User: What chemical problem does this site on a bacterial PD(D/E)XK endonuclease domain-containing protein pose for a nanobody?

Target: MYHHTKNKGDVGVGFVIADLMSKGIHVCLPISEHLPFDLIAVYPEGRLSRLSVKYRSVTKGRIEVGFKSTYSTSKGISVVPIDKYMVDAIAIYCPDTKEVYYVDHHKFNTSVILRIDPPMNNQTKGVNFARNFRDPFDL

Starting nanobody: QVQLQESGGGLVQAGGSLRLSCAASGSTSGINFMGWYRQAPGKQRELVAVIVDGEINYADSVKGRFTISRDNAKNTVYLQMDSLRPEDTAVYYCNALNLSGLRGLYWGQGTQVTVSS

A model of the two together, with the target as the first chain:
Amino acid sequence: MYHHTKNKGDVGVGFVIADLMSKGIHVCLPISEHLPFDLIAVYPEGRLSRLSVKYRSVTKGRIEVGFKSTYSTSKGISVVPIDKYMVDAIAIYCPDTKEVYYVDHHKFNTSVILRIDPPMNNQTKGVNFARNFRDPFDL
Amino acid sequence: QVQLQESGGGLVQAGGSLRLSCAASGSTSGINFMGWYRQAPGKQRELVAVIVDGEINYADSVKGRFTISRDNAKNTVYLQMDSLRPEDTAVYYCNALNLSGLRGLYWGQGTQVTVSS
Repeated sequence: MYHHTKNKGDVGVGFVIADLMSKGIHVCLPISEHLPFDLIAVYPEGRLSRLSVKYRSVTKGRIEVGFKSTYSTSKGISVVPIDKYMVDAIAIYCPDTKEVYYVDHHKFNTSVILRIDPPMNNQTKGVNFARNFRDPFDL
Repeated sequence: QVQLQESGGGLVQAGGSLRLSCAASGSTSGINFMGWYRQAPGKQRELVAVIVDGEINYADSVKGRFTISRDNAKNTVYLQMDSLRPEDTAVYYCNALNLSGLRGLYWGQGTQVTVSS
């Protein structure tokens, strides 16, 4: 059965793979469906990064990224925090910007907000601008 | 399992057009990603265009000039290349990704596009 939620997850993974490969980073895909990450990035120097992929739209000039995993069980939907030591980073595909963003979630608590638009009051202190998260080599 | 065959490359003058085709054969059910990459001599492979479950993205260098499309009935992806420039000269590779069933990433052998001034 075709589901919209699975499509968005697969679309996100597809675009993250395309972005990584366009930047000279190779990809390994797990055969197992129960790992806490969706792919492994293989950097040119040999470093591996286990990535969890998110599909997130812009809402009110920002991308809101919660560090949570959702999965189905026989008893319904389960939501758990992303495993901080089994997952090296989070990659976010945004369909509105058509860009991939890369976040080291260990540098934040439970979420991050990536700002697309400038704040209305010109405040930039403490603001995470999305354009600064586009380089997977910064991970 | 999946084999990709590119065609449509060749020599064309700047400002001209070419249409690349990539036919997928074998176990093609479950392919949700098809796209085009290119590689010029001495350079890294770069994304040109990709379709993932109906969503399309283009490299900035080709936006407005190249159009990707997919015919699911023929298991074929196309790249219409208009307003060609010498810097578009490269080997163009088709690829496909299955994220369902038997997961895999597949590449074609490539087709040469040469744009002369």

Reply: The binder has to cover a largely nonpolar helix, including the target's V11, G14, F15, I17, A18 and M21, while accommodating nearby charges such as K6 and D10. Burying nonpolar surface is generally favorable, but burying an unpartnered charge is costly. Every structure and outcome here is computed, not measured. Numbering is sequential along each chain, not by an antibody scheme, and each candidate is compared with its parent, the best design so far.

User: What happens with binder substitutions F to R at position 33 and L to F at 99?

Reply: The candidate comes out far behind in the prediction. In the parent, F33 in CDR1 covers the target's G14 and A18, and L99 in CDR3 meets D10 and V13. The variant cannot be placed reliably, so its contacts are unknown.

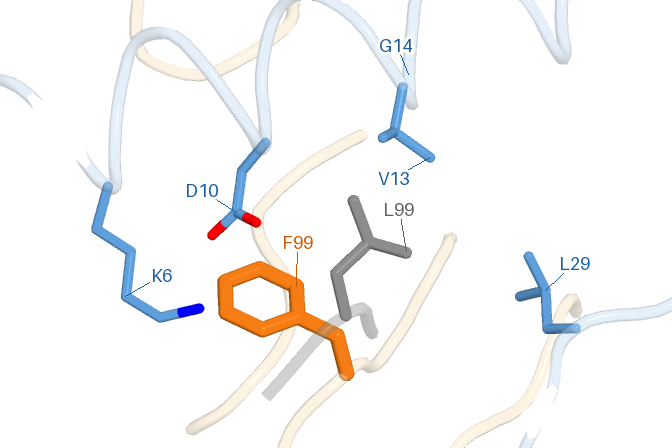
L to F at 99, overlaid on the parent's pose near target D10, V13 and L29, with old side chains gray, new ones orange and target residues blue. Dashes in these pictures mark polar contacts in a single prediction; the description keeps to bonds found in a majority of the models.

User: And F to R at 33 with L to D at 102?

Reply: This is far less likely to bind, by the model, and its placement is uncertain. L102 in CDR3 has no lasting contact to lose. Suspicion falls on the shared arginine, which would bring charge to a nonpolar patch, though it is never tested alone.

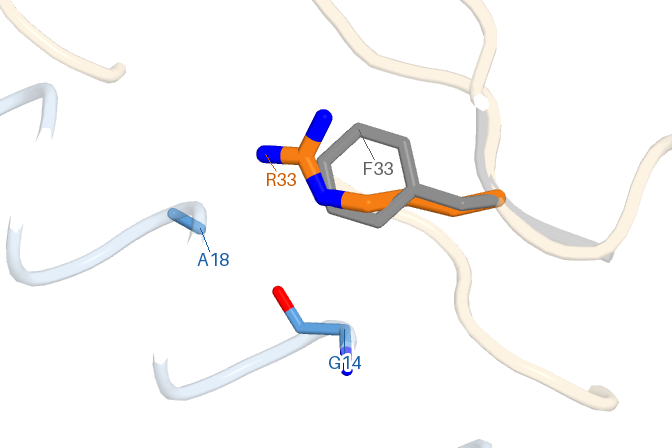
F to R at 33, overlaid on the parent's pose by target G14 and A18.

User: What about N to Y at 32 and F to H at 33?

Reply: The pair underperforms in silico. The parent's N32 only grazes target D10, and histidine makes the ring over G14 and A18 more polar. Without a dependable structure, the cause stays open.

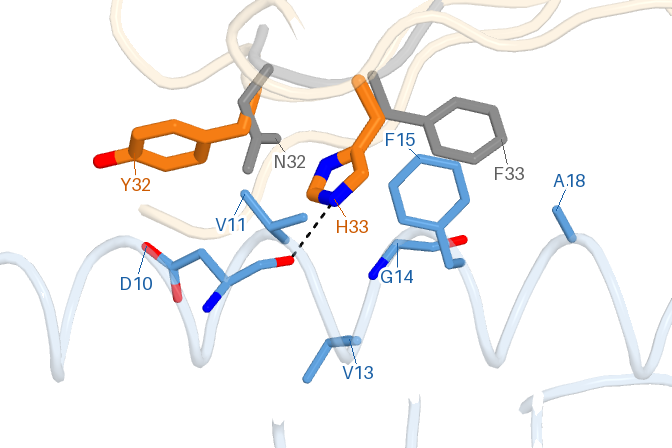
N to Y at 32 and F to H at 33, near target D10, G14 and A18.

User: How about I to R at 56 and S to D at 100?

Reply: The prediction is essentially level, so the parent stays. Position 56 in CDR2 keeps its backbone hydrogen bond to target K98, which needs no particular side chain. D100 replaces a faint touch on target D10 with a salt bridge to K6, without net benefit.

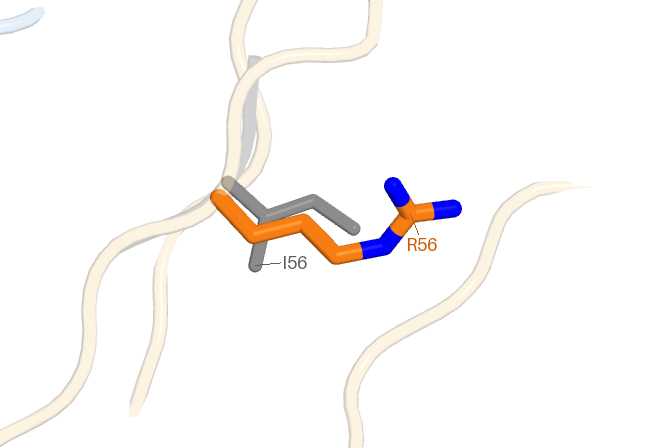
I to R at 56, with no target residue near enough to draw.

User: And V to F at 52 with E to K at 55?

Reply: A weaker binder is expected, with no trustworthy arrangement. In the parent's CDR2, V52 rests against target V11, G14 and F15, while E55 touches V11 and F15 and hydrogen-bonds to target Y55. Either added bulk or reversed charge could disturb this patch.

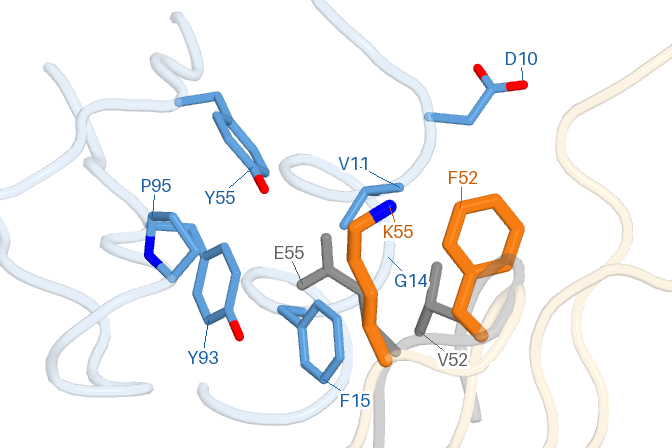
V to F at 52 and E to K at 55, near target V11, F15 and Y55.

User: What about R to K at 103 and L to I at 105?

Reply: This candidate comes out ahead in the prediction and becomes the parent. In CDR3, K103 keeps arginine's hydrogen bond to the target's P30 backbone, I105 keeps leucine's contact with M21, and both now reach L29. Framework Y37 also gains a hydrogen bond to the target's A18 backbone. The pair may simply fit more closely.

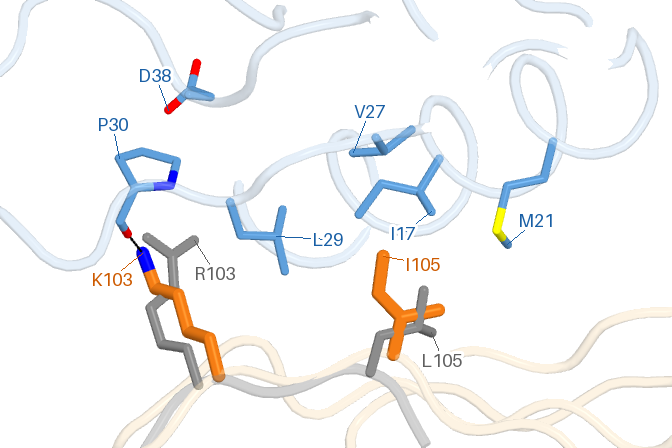
R to K at 103 and L to I at 105, near target M21, L29 and P30.

User: And V to Y at 52 with D to Y at 53?

Reply: The model sees little difference, and the parent stays. Position 52 keeps target V11 but trades F15 for K6, while 53 leaves K6 and just brushes Y2 and H3. Binder E55 exchanges its hydrogen bond to target Y55 for a salt bridge with K6, so gains and losses may cancel.

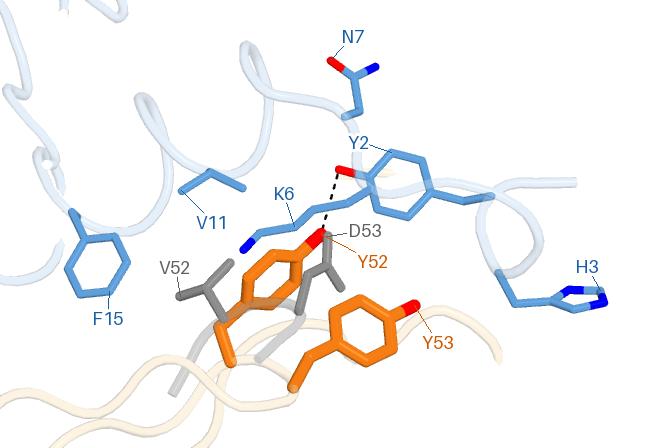
V to Y at 52 and D to Y at 53, near target K6, V11 and F15.

User: What follows from F to A at 33 and E to I at 55?

Reply: A much stronger binder is predicted, and both substitutions carry forward. A33 gives up the ring's contacts with target G14 and A18. I55 loses the hydrogen bond to target Y55 but lies against V11 as well as F15, and binder V52 regains G14. Removing bulk may let the helix settle closer, and isoleucine plausibly suits this greasy patch better than glutamate. Their shares cannot be separated.

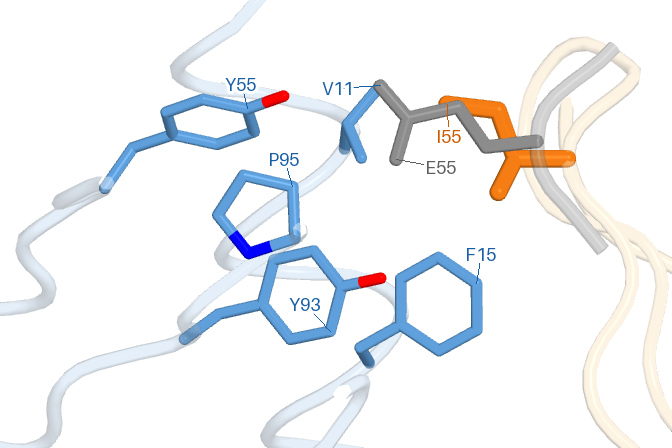
E to I at 55, near target V11, F15 and Y55.

User: And I to V at 55 with G to I at 104?

Reply: Binding becomes far less likely, by the model, which finds no convincing placement. Valine shortens the side chain covering target V11 and F15. G104 only skims L29, but replacing glycine could restrict CDR3's shape. Either might be responsible.

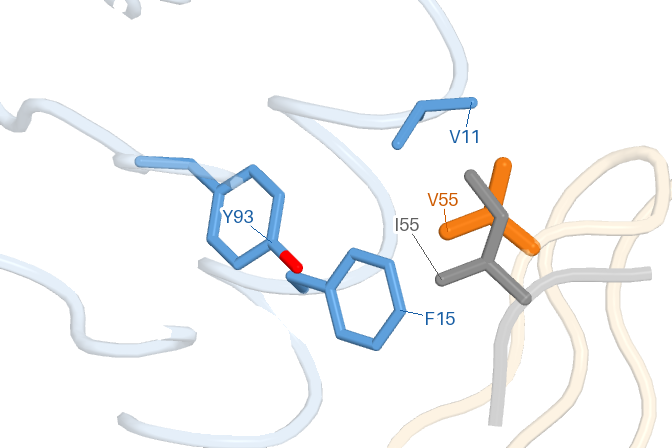
I to V at 55, near target V11, F15 and Y93.

User: How do D to Q at 53 and L to I at 97 fare?

Reply: Together they outperform the parent in silico and are kept. D53 sits near the target's like-charged D10; neutral Q53 removes that likely repulsion, still touches V11 and hydrogen-bonds to the N7 backbone. I97 in CDR3 keeps target I17 but releases G14. Binder N32 also gains a hydrogen bond to the D10 backbone.

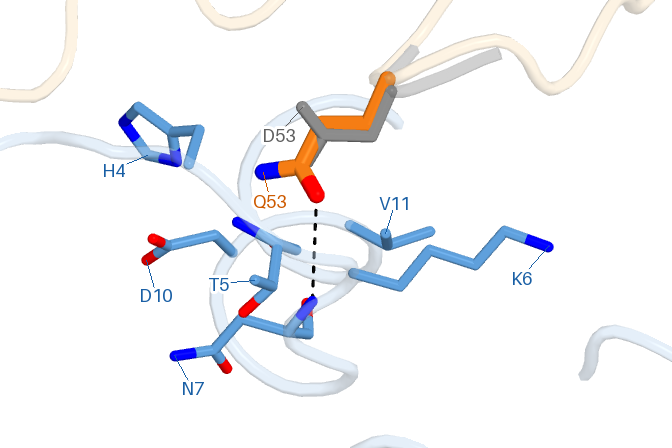
D to Q at 53, near target N7, D10 and V11.

User: What about I to L at 56 and I to Y at 105?

Reply: The prediction puts this far behind. Position 56 hardly meets target K98 either way. I105 nestles against I17, M21 and V27, whereas tyrosine loses I17, suggesting that the ring fits this spot poorly.

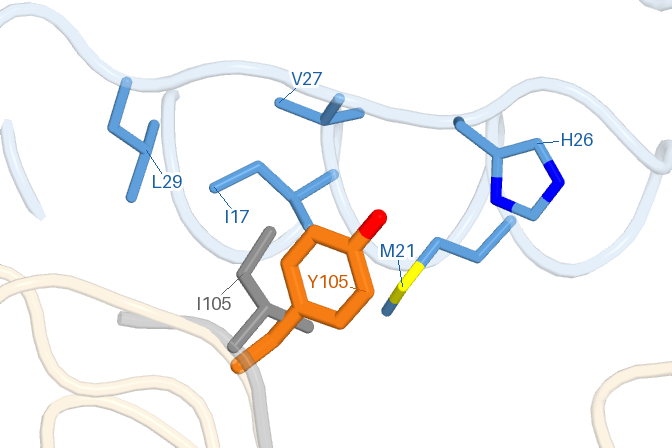
I to Y at 105, near target I17, M21 and V27.

User: And N to L at 32 with S to G at 100?

Reply: The predicted standing hardly moves, so neither is kept. L32 replaces the hydrogen bond to the target's D10 backbone with simple contact, so that bond seems dispensable. Position 100 stays clear of the target with either residue.

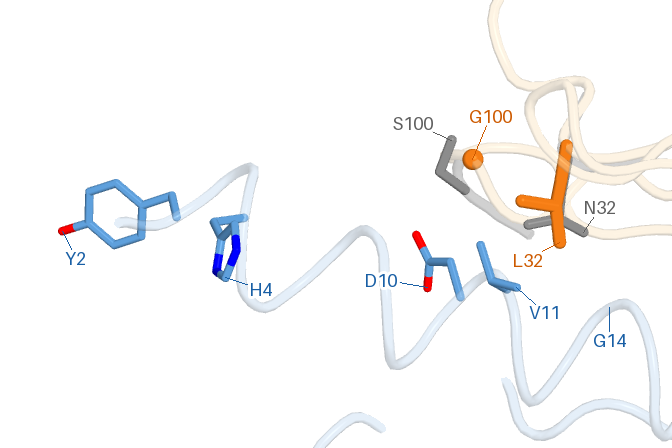
N to L at 32 and S to G at 100, near target D10 and V11.

User: How about S to N at 29 and I to M at 55?

Reply: It ties with the parent in silico and is not adopted. Binder position 29 in CDR1 makes no consistent contact before or after. Methionine loses target V11 but keeps F15, apparently an adequate nonpolar substitute.

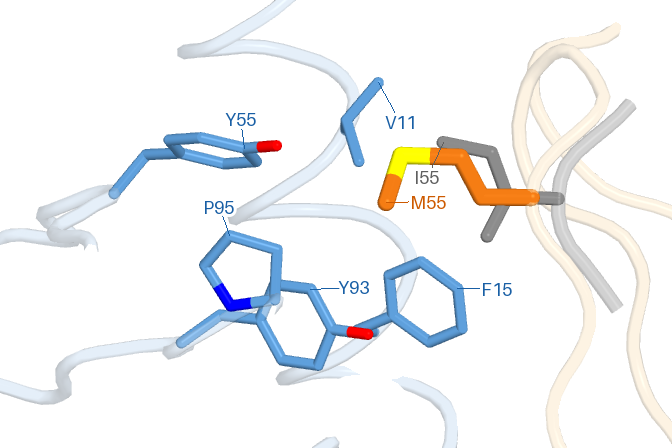
I to M at 55, near target V11 and F15.

User: And S to N at 29 with V to I at 52?

Reply: This one is expected to bind more weakly. N29 again stays off the target and appears harmless in the previous candidate, which points to I52. It keeps target G14 and F15 but loses V11. Since tyrosine is tolerated in an earlier pairing, shape may matter more than size alone.

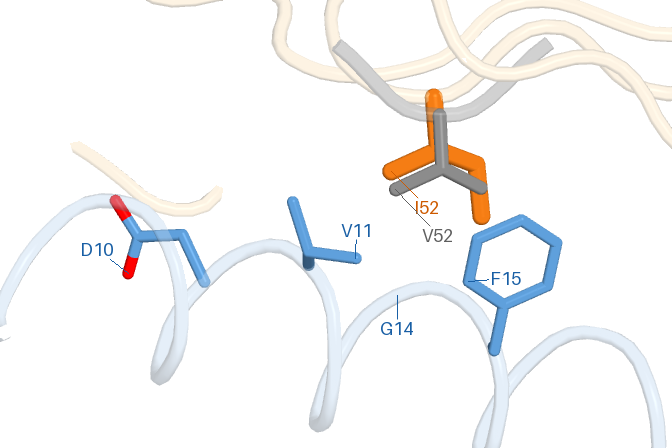
V to I at 52, near target V11, G14 and F15.

User: What about S to P at 29 and I to L at 105?

Reply: The candidate falls behind in the prediction. L105 keeps target I17 and V27 but loses M21, and binder L99 slips off target L29. Isoleucine's branching may fit better, although proline could alter CDR1 without touching the target.

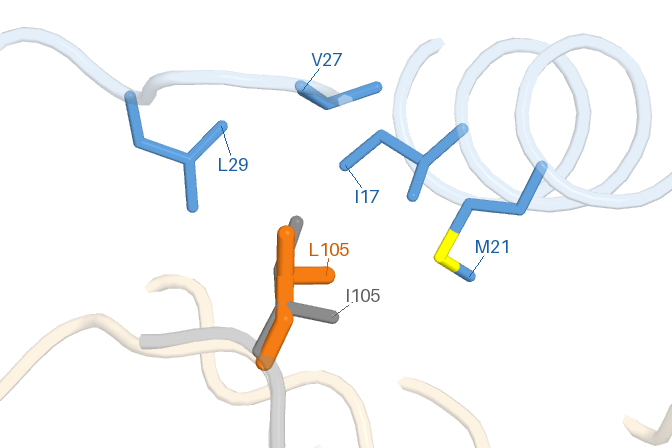
I to L at 105, near target I17, M21 and V27.

User: And I to D at 97 with L to K at 99?

Reply: It underperforms badly in silico, with no reliable structure. The parent's I97 touches target I17, and L99 touches V13 and L29. Charges there would probably be costly to bury.

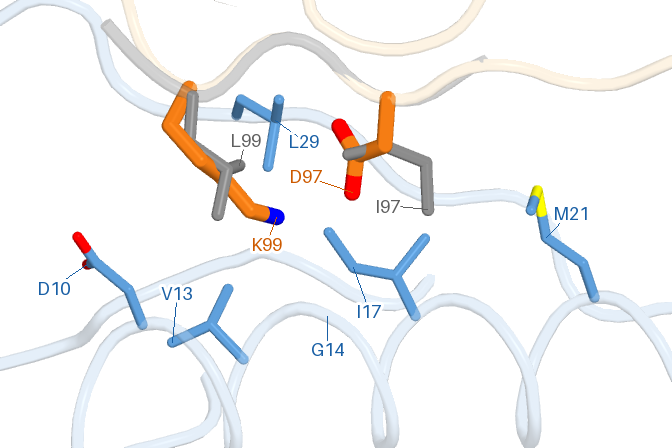
I to D at 97 and L to K at 99, overlaid on the parent's pose near target V13, I17 and L29.

User: Which design is best overall?

Reply: The one carrying A33, Q53, I55, I97, K103 and I105. It comes out far ahead of the start in the prediction, with a confidently modelled interface.

Final nanobody: QVQLQESGGGLVQAGGSLRLSCAASGSTSGINAMGWYRQAPGKQRELVAVIVQGIINYADSVKGRFTISRDNAKNTVYLQMDSLRPEDTAVYYCNAINLSGLKGIYWGQGTQVTVSS

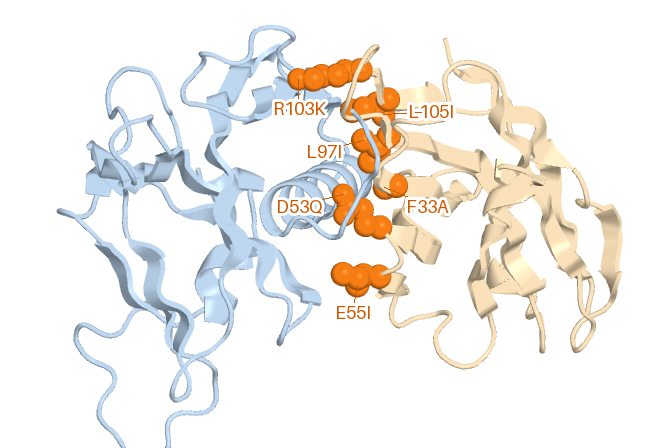
The final complex, with target pale blue, binder pale orange and side chains that differ from the start as orange spheres.

User: What does this target want from a binder?

Reply: The predictions favor nonpolar, mostly aliphatic side chains along its helix. The binder's V50, V52 and I55 cover the target's V11 to A18 stretch, I97 and L99 meet I17, V13 and L29, and I105 fits against I17, M21 and V27. Framework Y37 and W107 share M21, and position 33 can be small.

Favored polar groups reach the target's backbone: Q53 to N7, Y37 to A18 and K103 to P30. The predictions argue against charge at 33, 97 or 99, an acid at 53 beside target D10, isoleucine at 52 and tyrosine at 105. Because the substitutions come in pairs, each single-position preference remains an inference.